# A minibinder against ribosomal protein bS18-alanine N-acetyltransferase

The target was [ribosomal protein bS18]-alanine N-acetyltransferase from Gemmatimonadota.

Target sequence: MTVIVRPAIDADIESVALIEQSSFSDPWPRPGFEPLVRAPRCMFIVAEEAPSEGVAGYSVARWVEDEAELLNIAVADEQRGKGIGGVMLDHVVRGLEERGIRHIFLEVRDSNTAARELYRSRGFRELSRRAGYYQRPTEDAIVLAWRRGG

Starting binder sequence: MEYKLKYKGKELSFKDADSFYRALKEILREEGVKKSLSELRELLSTGVLEIYVNGKYIKNPFDKRKSTDPEAQEPAFILVVALLRLIEEKLE

The predicted pose of the binder on its target:
């Protein structure tokens, strides 16, 4: 079993939107993804299992100067538990680092223990907390930061 | 990139991120914003400090999913990243 990470294309958008809807209580609408396929200073990638069975996950990051934000990372429900999130995160962090990024920020639900552990294992550290940031249900966000070199 | 700060009757403009960053850091220290996004949000909501990026006034940069002004989305992202960096650097 091989996981392939590649840039997103227009044909992926329907699958990405479905994963987004199943993953977040306040999902980006489908038109929110379409511009990102060709956006400057944006890394929009998808993960597939080979041979291709469709999109198993996606991630979006944006940057300005040497600082980035990981806006979304999600794995399709039926594909979880296979390490796909880690593969995507490693690809994104490496790709951003190669572009000269020195700081990466993200937000994650307080209750999402698996994601928080994954981020911590990749060097992300808790920076701050945003009270009531998430809805349905209302929940705090933990803001995490990654810094090049530790 | 163009940045502007309006603070206590003063208006300061910047052509580069480093100068903007230093000035913003000093203002946050003076206002007692240390490591809390809640403190920062509160300060911005009062209007004591107004921040403009590329000419767009950004009142609540951390509410980026609720912005209805497409022209403000990129400036708000730029400001969020800058503010998170300041908090990471421990403003004290």
């Amino acid at each position: 079993m091989t996981v392939i990470v590649r840039p997103a294309i227009d044909a992926d958008i329907e699958s990405v939107a479905l994963i987004e809807q199943s993953s977040f209580s306040d999902p980006w609408p489908r038109p929110g993804f379409e511009p990102l396929v060709r956006a400057p200073r944006c890394m929009f990638i998808v993960a597939e299992e080979a041979p291709s069975e469709g999109v198993a996950g996606y991630s979006v990051a944006r940057w300005v100067e040497d600082e980035a934000e990981l806006l979304n990372i999600a794995v399709a429900d039926e594909q979880r538990g296979k390490g796909i999130g880690g593969v995507m995160l490693d690809h994104v962090v490496r790709g951003l680092e190669e572009r000269g990024i020195r700081h990466i920020f993200l937000e994650v639900r307080d209750s999402n223990t698996a994601a928080r552990e994954l981020y911590r294992s990749r060097g992300f550290r808790e920076l701050s907390r945003r009270a009531g940031y998430y809805q349905r249900p209302t929940e705090d966000a933990i803001v995490l930061a990654w810094r090049r070199g530790g | 990139m163009e940045y502007k700060l309006k603070y206590k009757g003063k208006e300061l403009s910047f052509k580069d991120a480093d100068s903007f960053y230093r000035a913003l850091k000093e203002i946050l220290r003076e206002e007692g914003v240390k490591k809390s996004l809640s403190e920062l949000r509160e300060l911005l909501s009062t209007g004591v400090l107004e921040i403009y990026v590329n000419g767009k006034y950004i009142k609540n940069p951390f509410d980026k999913r609720k912005s209805t002004d497409p022209e403000a989305q990129e400036p708000a992202f730029i400001l969020v990243v800058a503010l998170l960096r300041l908090i990471e650097e421990k403003l004290e």

All structures and binding outcomes here were predicted by a model, and none was measured experimentally.

## Helix 3 and its flanking contacts

Step 1 applied Y3E/R65Y/E88W to the starting design, and the calculation disfavored it. On binder helix 3, Glu88 had hydrogen-bonded to target His103 and packed against Phe105 and Leu127. The binder's Arg65 had only grazed the target, and its Tyr3 had made no lasting contact. The model could not place the variant reliably, so its new contacts were unknown and no single swap could be blamed.

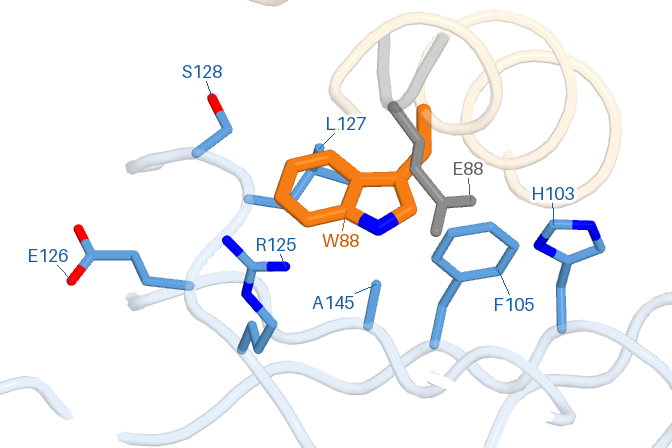
E88W overlaid on the earlier pose, with the old side chain gray, the new one orange, and target residues including His103, Phe105 and Leu127 blue. Dashes in these pictures mark polar contacts in a single prediction; the text goes by what most predictions agree on, which may be fewer bonds.

Step 2, R41E/L84A/E88L, was less likely to bind than the start, by the model. Binder Arg41 had sat near the like-charged target Arg130, and binder Leu84 had rested on target Phe105. Alanine offers less packing surface, and leucine cannot form the hydrogen bond that Glu88 had made. Either loss may have mattered, but no dependable pose emerged to show it.

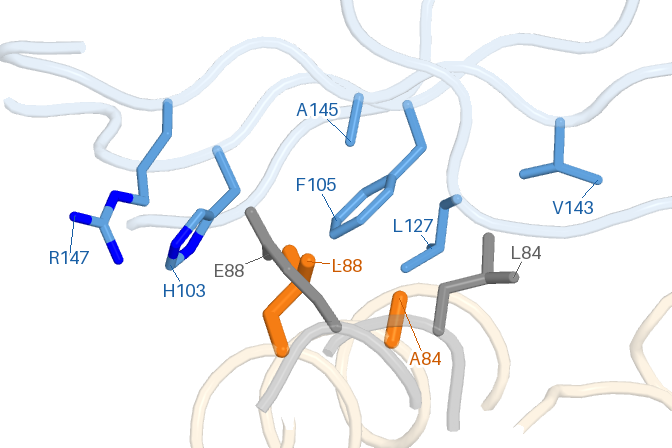
E88L and L84A beside target His103, Phe105, Leu127 and Val143.

In step 3, the single swap A17L made the modelled interface deteriorate. Ala17, on binder helix 1, had just brushed target Glu65, and with leucine there the binder's placement became uncertain. So faint a contact did not explain the result.

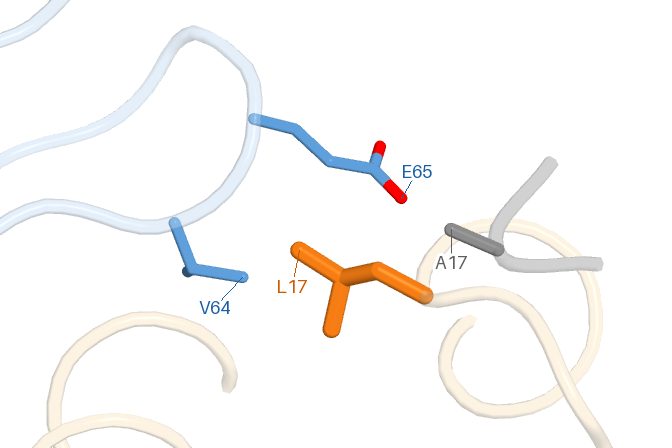
A17L near target Val64 and Glu65.

The calculation disfavored step 4, R65E/E74D/R85Y. Binder Glu74 had formed salt bridges with target Arg41 and Arg62, and binder Arg85 had paired with target Glu67. The swaps shortened the first side chain, removed the charge of the second and reversed that of binder Arg65. Without a trustworthy complex, their separate effects stayed unresolved.

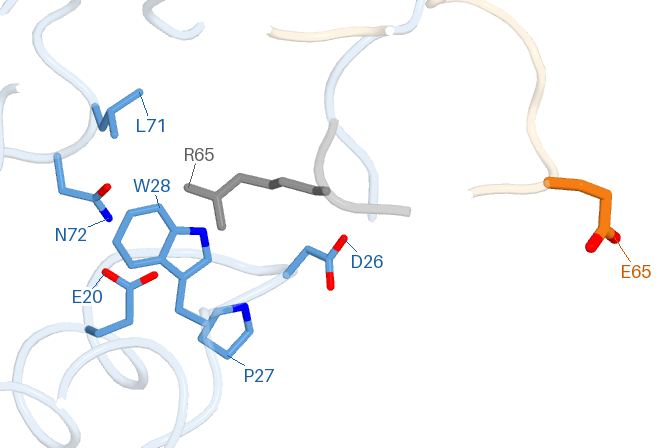
R65E overlaid on the earlier pose, near target Asp26, Trp28 and Leu71.

Step 5 tried F77Y, which the model judged less likely to bind. Phe77, on binder helix 3, had packed against target Arg62, Trp63, Val64 and Glu69. Tyrosine adds only a hydroxyl, so this site may tolerate polar groups poorly, although the variant had no reliable pose to confirm that.

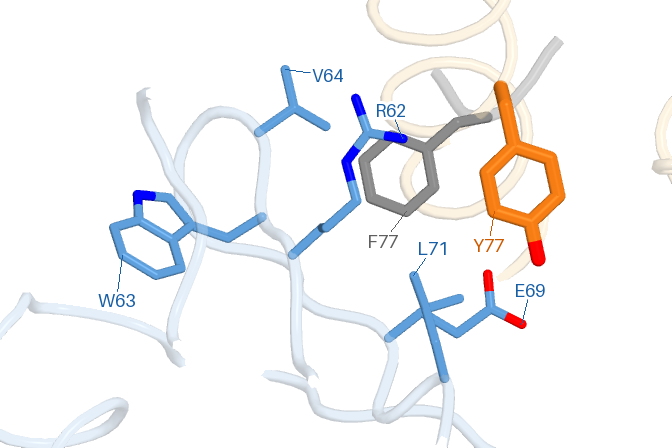
F77Y overlaid on the earlier pose, among target Arg62, Trp63, Val64 and Glu69.

With R65E/F77D/E88M in step 6, the modelled interface deteriorated. The binder's Phe77 ring gave way to a small acid, which might have lost packing and been repelled by target Glu69. That remained a guess, since two other positions changed and the model found no convincing placement.

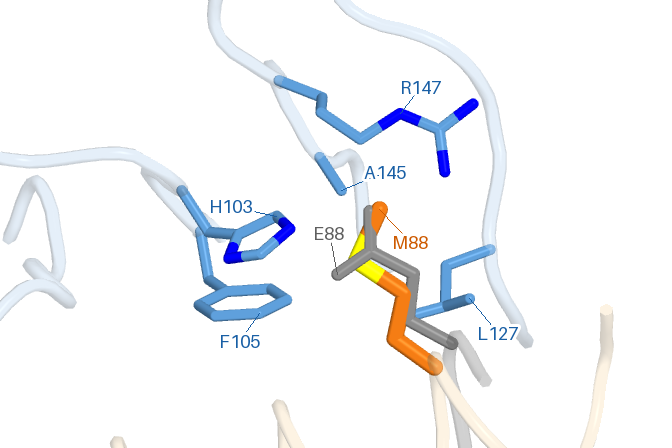
E88M beside target His103, Phe105, Leu127 and Arg147.

## The target's strands and the Glu65 loop

Step 7 combined E74I/R85M/E88H and was disfavored by the calculation. Binder Glu74, Arg85 and Glu88 had supplied the salt bridges and hydrogen bonding of helix 3, and neither isoleucine nor methionine can pair with a charge. Losing those polar anchors was a plausible cause, though the new complex was too uncertain to inspect.

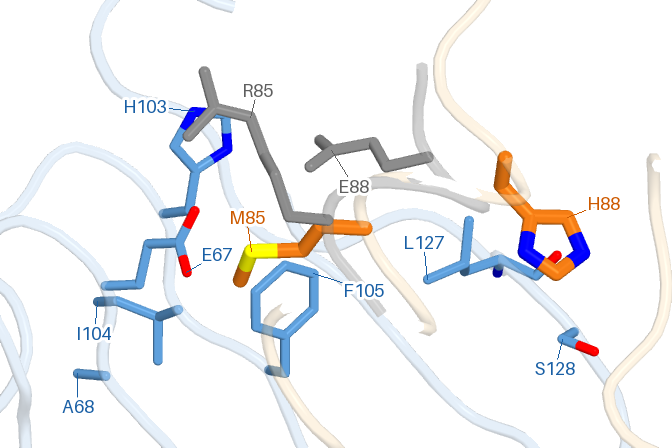
E88H and R85M overlaid on the earlier pose, near target Glu67, His103 and Phe105.

A17E, in step 8, left the binder less likely to bind, by the model. It put an acid where alanine had lightly touched target Glu65, and no clear pose resulted. Repulsion alone could not account for this position, because neutral leucine had also fared worse. A preference for a small side chain would fit both swaps.

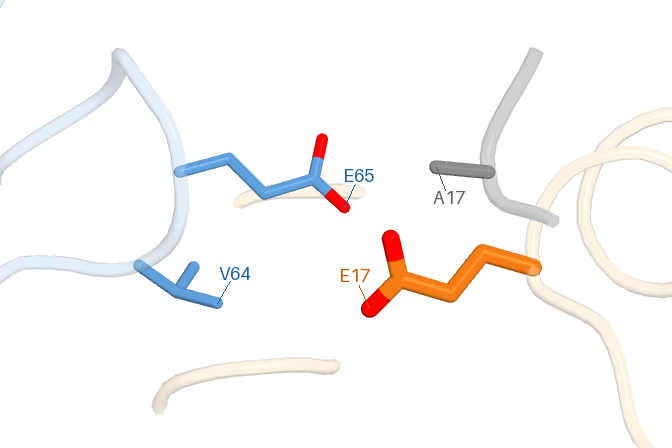
A17E near target Val64 and Glu65.

Step 9 introduced S36Y/E74W/V81W, and the calculation again favored the starting design. Binder Val81 had fitted against target Val64 and Glu67, while binder Glu74 had held its salt bridges and Ser36 had skimmed target Ser128. Three large aromatics may have crowded the interface, but the variant could not be positioned with confidence.

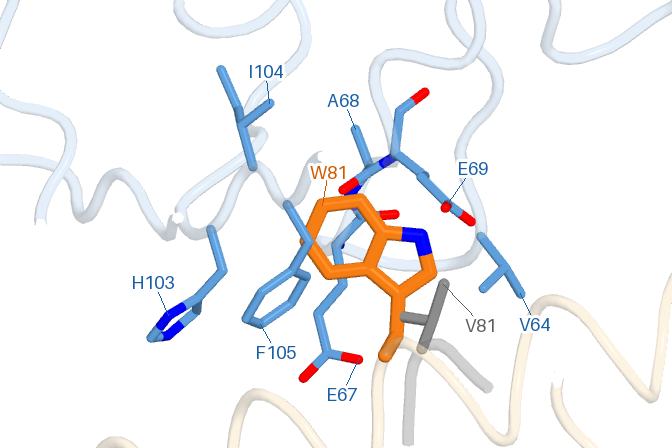
V81W overlaid on the earlier pose, near target Val64, Glu67 and Phe105.

Step 10 made the swap I87V, and the modelled interface improved greatly. Valine packed against target Leu127, as isoleucine had, but the binder shifted its pose. On helix 1, binder Asp18 gained packing against target Glu65 and a hydrogen bond to its backbone, and binder Tyr21 settled against target Val64. Binder Leu37 lost its packing with target Ser128, as did binder Phe62 with target Arg130.

The local contact did not explain so large a gain. Trimming one carbon may have let the binder sit in a way that engaged helix 1. I87V was carried forward in the best design so far.

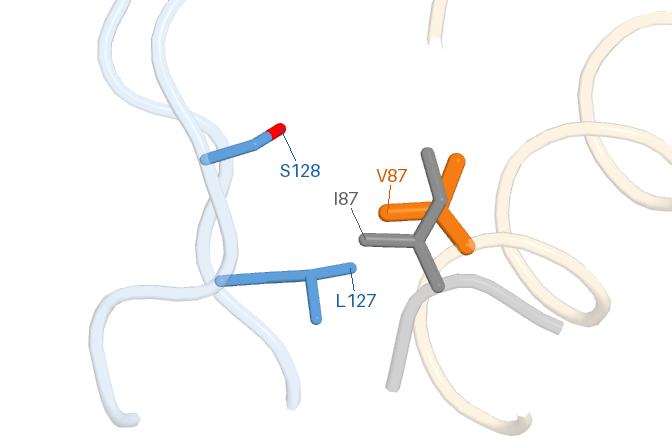
I87V beside target Leu127 and Ser128.

Step 11 added D18N/R85Y/E88L to that design and was far less likely to bind, by the model. Binder Asp18 had held the backbone of target Glu65, and binder Arg85 had paired with target Glu67. Binder Glu88 had bridged to target Arg147 as well as hydrogen-bonding to His103. Neutralizing all three together may have removed too much polar anchoring, but there was no credible pose to examine.

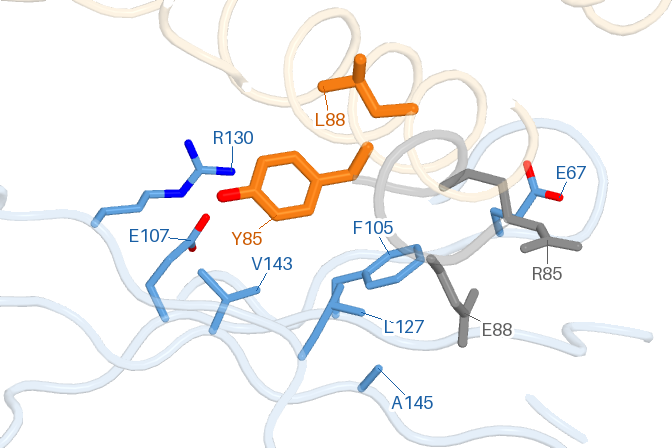
R85Y and E88L overlaid on the earlier pose, near target Glu67, Phe105 and Leu127.

In step 12, L37E/L84K/E88L was favored by the calculation. Binder Lys84 kept leucine's packing against target Phe105 and Val143 and added salt bridges to Glu69 and Glu107. Lysine can suit such a site, with its hydrocarbon stem on the nonpolar surface and its charged tip among the acids. Binder Leu88 lay against target His103, Phe105 and Leu127, giving up glutamate's polar bonds. Binder Glu37 only grazed target Arg130, where leucine had packed against Arg130 and Tyr133. Elsewhere, binder Lys25 switched its salt bridge from target Glu67 to Glu65, and binder Val81 reached target Phe105.

Lys84 offered the most appealing explanation, but no variant isolated it. E88L had also appeared in two disfavored combinations, a reminder that a group's outcome says little about each member. All three swaps joined I87V in the best design so far.

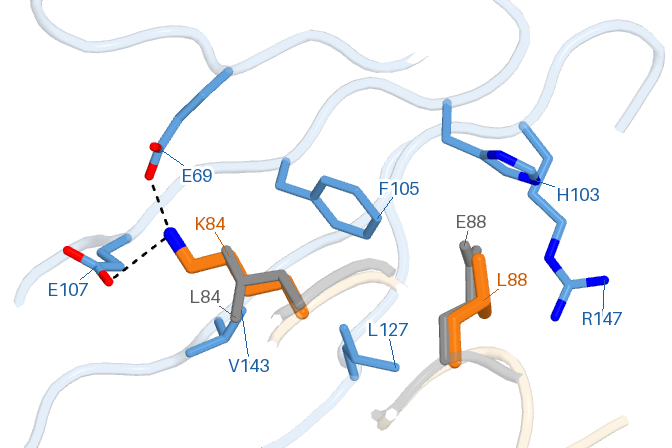
L84K and E88L among target Glu69, His103, Phe105, Glu107 and Leu127.

## Around target Arg62, Glu67 and Arg130

Step 13, E74D, left the modelled interface about as good as before. Binder Asp74 kept the salt bridges to target Arg41 and Arg62, suggesting that charge mattered more than reach. Binder Ala17 gained contact with target Arg41, while binder Val81 lost target Phe105. The best design so far retained Glu74.

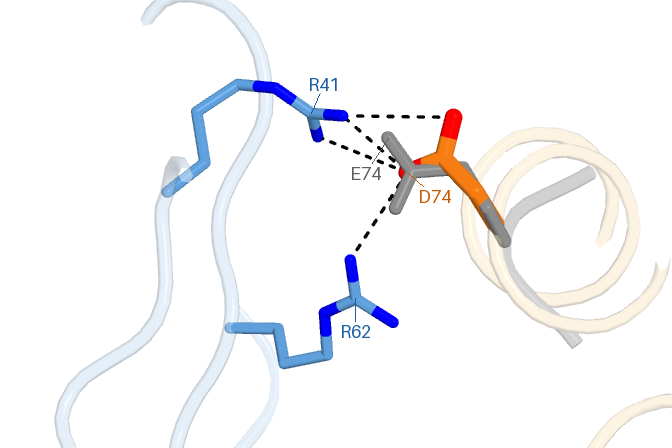
E74D with target Arg41 and Arg62.

R85Y alone, in step 14, was about as likely to bind, by the model. Binder Tyr85 still touched target Glu67 but lacked arginine's salt bridge and its packing against target His103 and Phe105. Those contacts therefore seemed dispensable in this design. The swap was not kept.

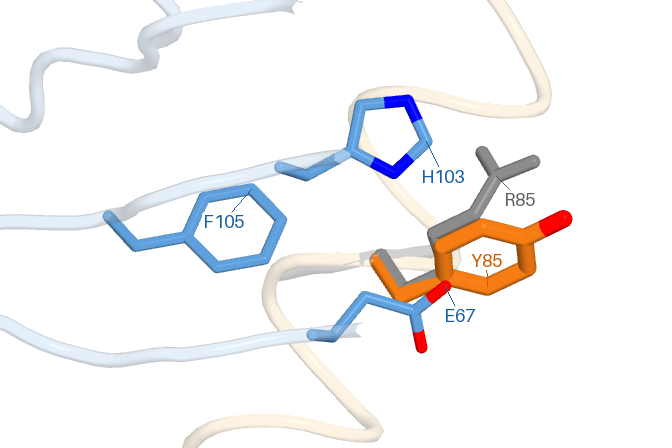
R85Y with target Glu67, His103 and Phe105.

The calculation neither favored nor disfavored D18E in step 15. The longer acid still packed against target Glu65 but lost the hydrogen bond to its backbone, so that bond was apparently not essential by itself. Asp18 stayed in the binder.

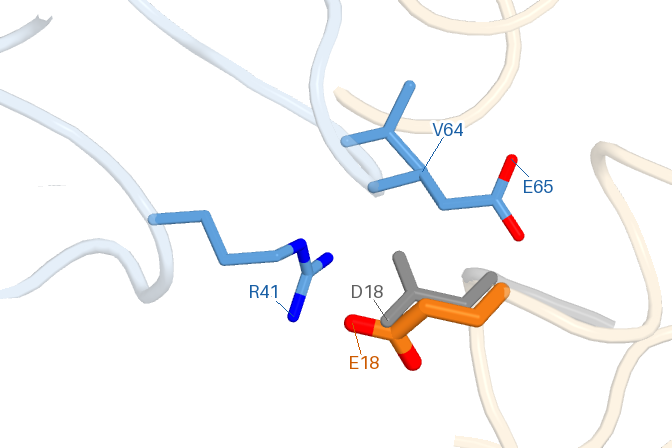
D18E near target Arg41, Val64 and Glu65.

Step 16 tried F77Q, and the modelled interface deteriorated. Binder Gln77 packed only against target Arg62, whereas the ring had also covered Trp63, Val64 and Glu69. The binder's loop loosened too, as Arg65 lost its links to target Glu107 and Tyr133, and Lys66 its hydrogen bond to the backbone of target Asp26. Together with F77Y, this suggested a site suited to a wholly nonpolar ring. Phe77 was retained.

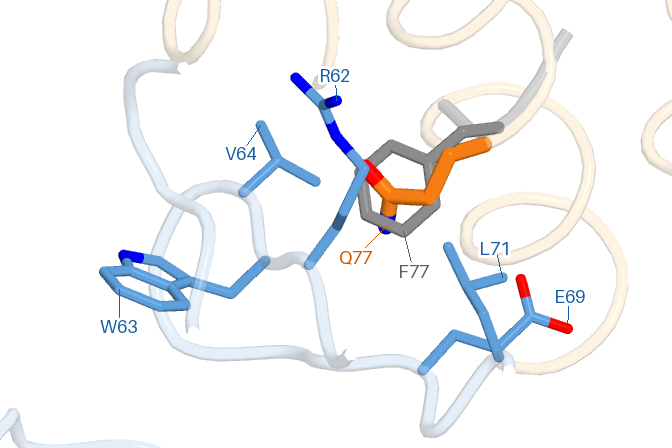
F77Q among target Arg62, Trp63, Val64 and Glu69.

In step 17, R41E on binder helix 2 was disfavored by the calculation. Binder Arg41 had sat close to target Arg130, so reversing its charge might have been expected to help. Glu41 found no steady partner, however, and binder Lys84 now lay near target Arg130, while binder Gln73 lost its hydrogen bond to target Arg62. These indirect changes may have outweighed any relief of repulsion, and the swap was dropped.

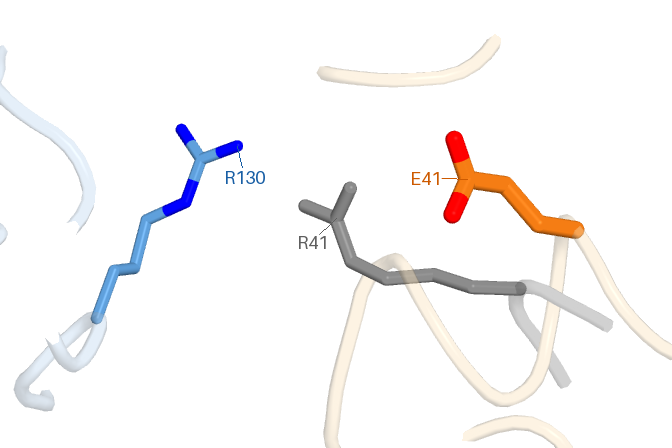
R41E near target Arg130.

## The whole interface

The best design overall came from step 12 and carried L37E/L84K/I87V/E88L. By the model, it was far more likely to bind than the start, and its interface was predicted with confidence.

Final binder sequence: MEYKLKYKGKELSFKDADSFYRALKEILREEGVKKSESELRELLSTGVLEIYVNGKYIKNPFDKRKSTDPEAQEPAFILVVALKRLVLEKLE

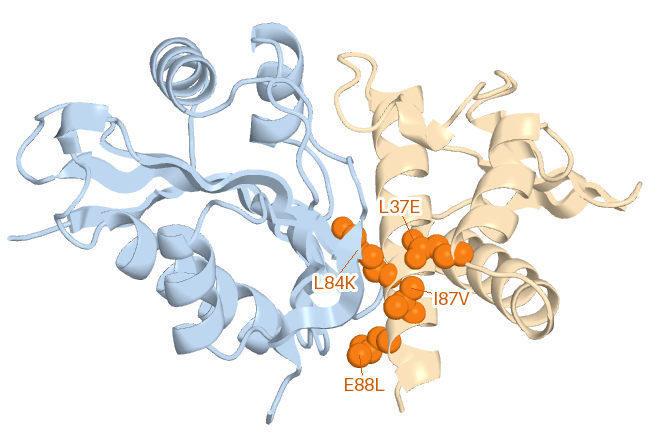
The whole final complex, with the target pale blue, the binder pale orange and the side chains that differ from the start as orange spheres.

The predictions favored a binder that laid helix 3 across the target's strands, combining nonpolar packing with matched charges. Phenylalanine was preferred at binder position 77, against target Arg62, Trp63 and Val64, with binder Ile78 and Val81 packing nearby. At position 87, valine in place of isoleucine against target Leu127 was the only gain traced to a single swap. Binder Lys84, reaching target Glu69 and Glu107, and binder Leu88, on target Phe105 and Leu127, were favored as a group with Glu37. Either acid served at position 74, facing target Arg41 and Arg62.

Around that core, binder Asp18, Tyr21, Arg22 and Lys25 gathered at target Glu65. In the binder's loop, Arg65 paired with target Glu69 and Glu107, and Lys66 with target Asp26. Most of these residues were never varied alone. In the final design, position 18 tolerated glutamate and position 85 tolerated tyrosine.

The predictions argued against polar replacements for binder Phe77, against reversing the charge of binder Arg41 and, in the starting design, against enlarging Ala17. Every combination that introduced a large aromatic residue on helix 3 was also disfavored, as was replacing its three charged anchors at once, although those results could not be assigned to any one swap.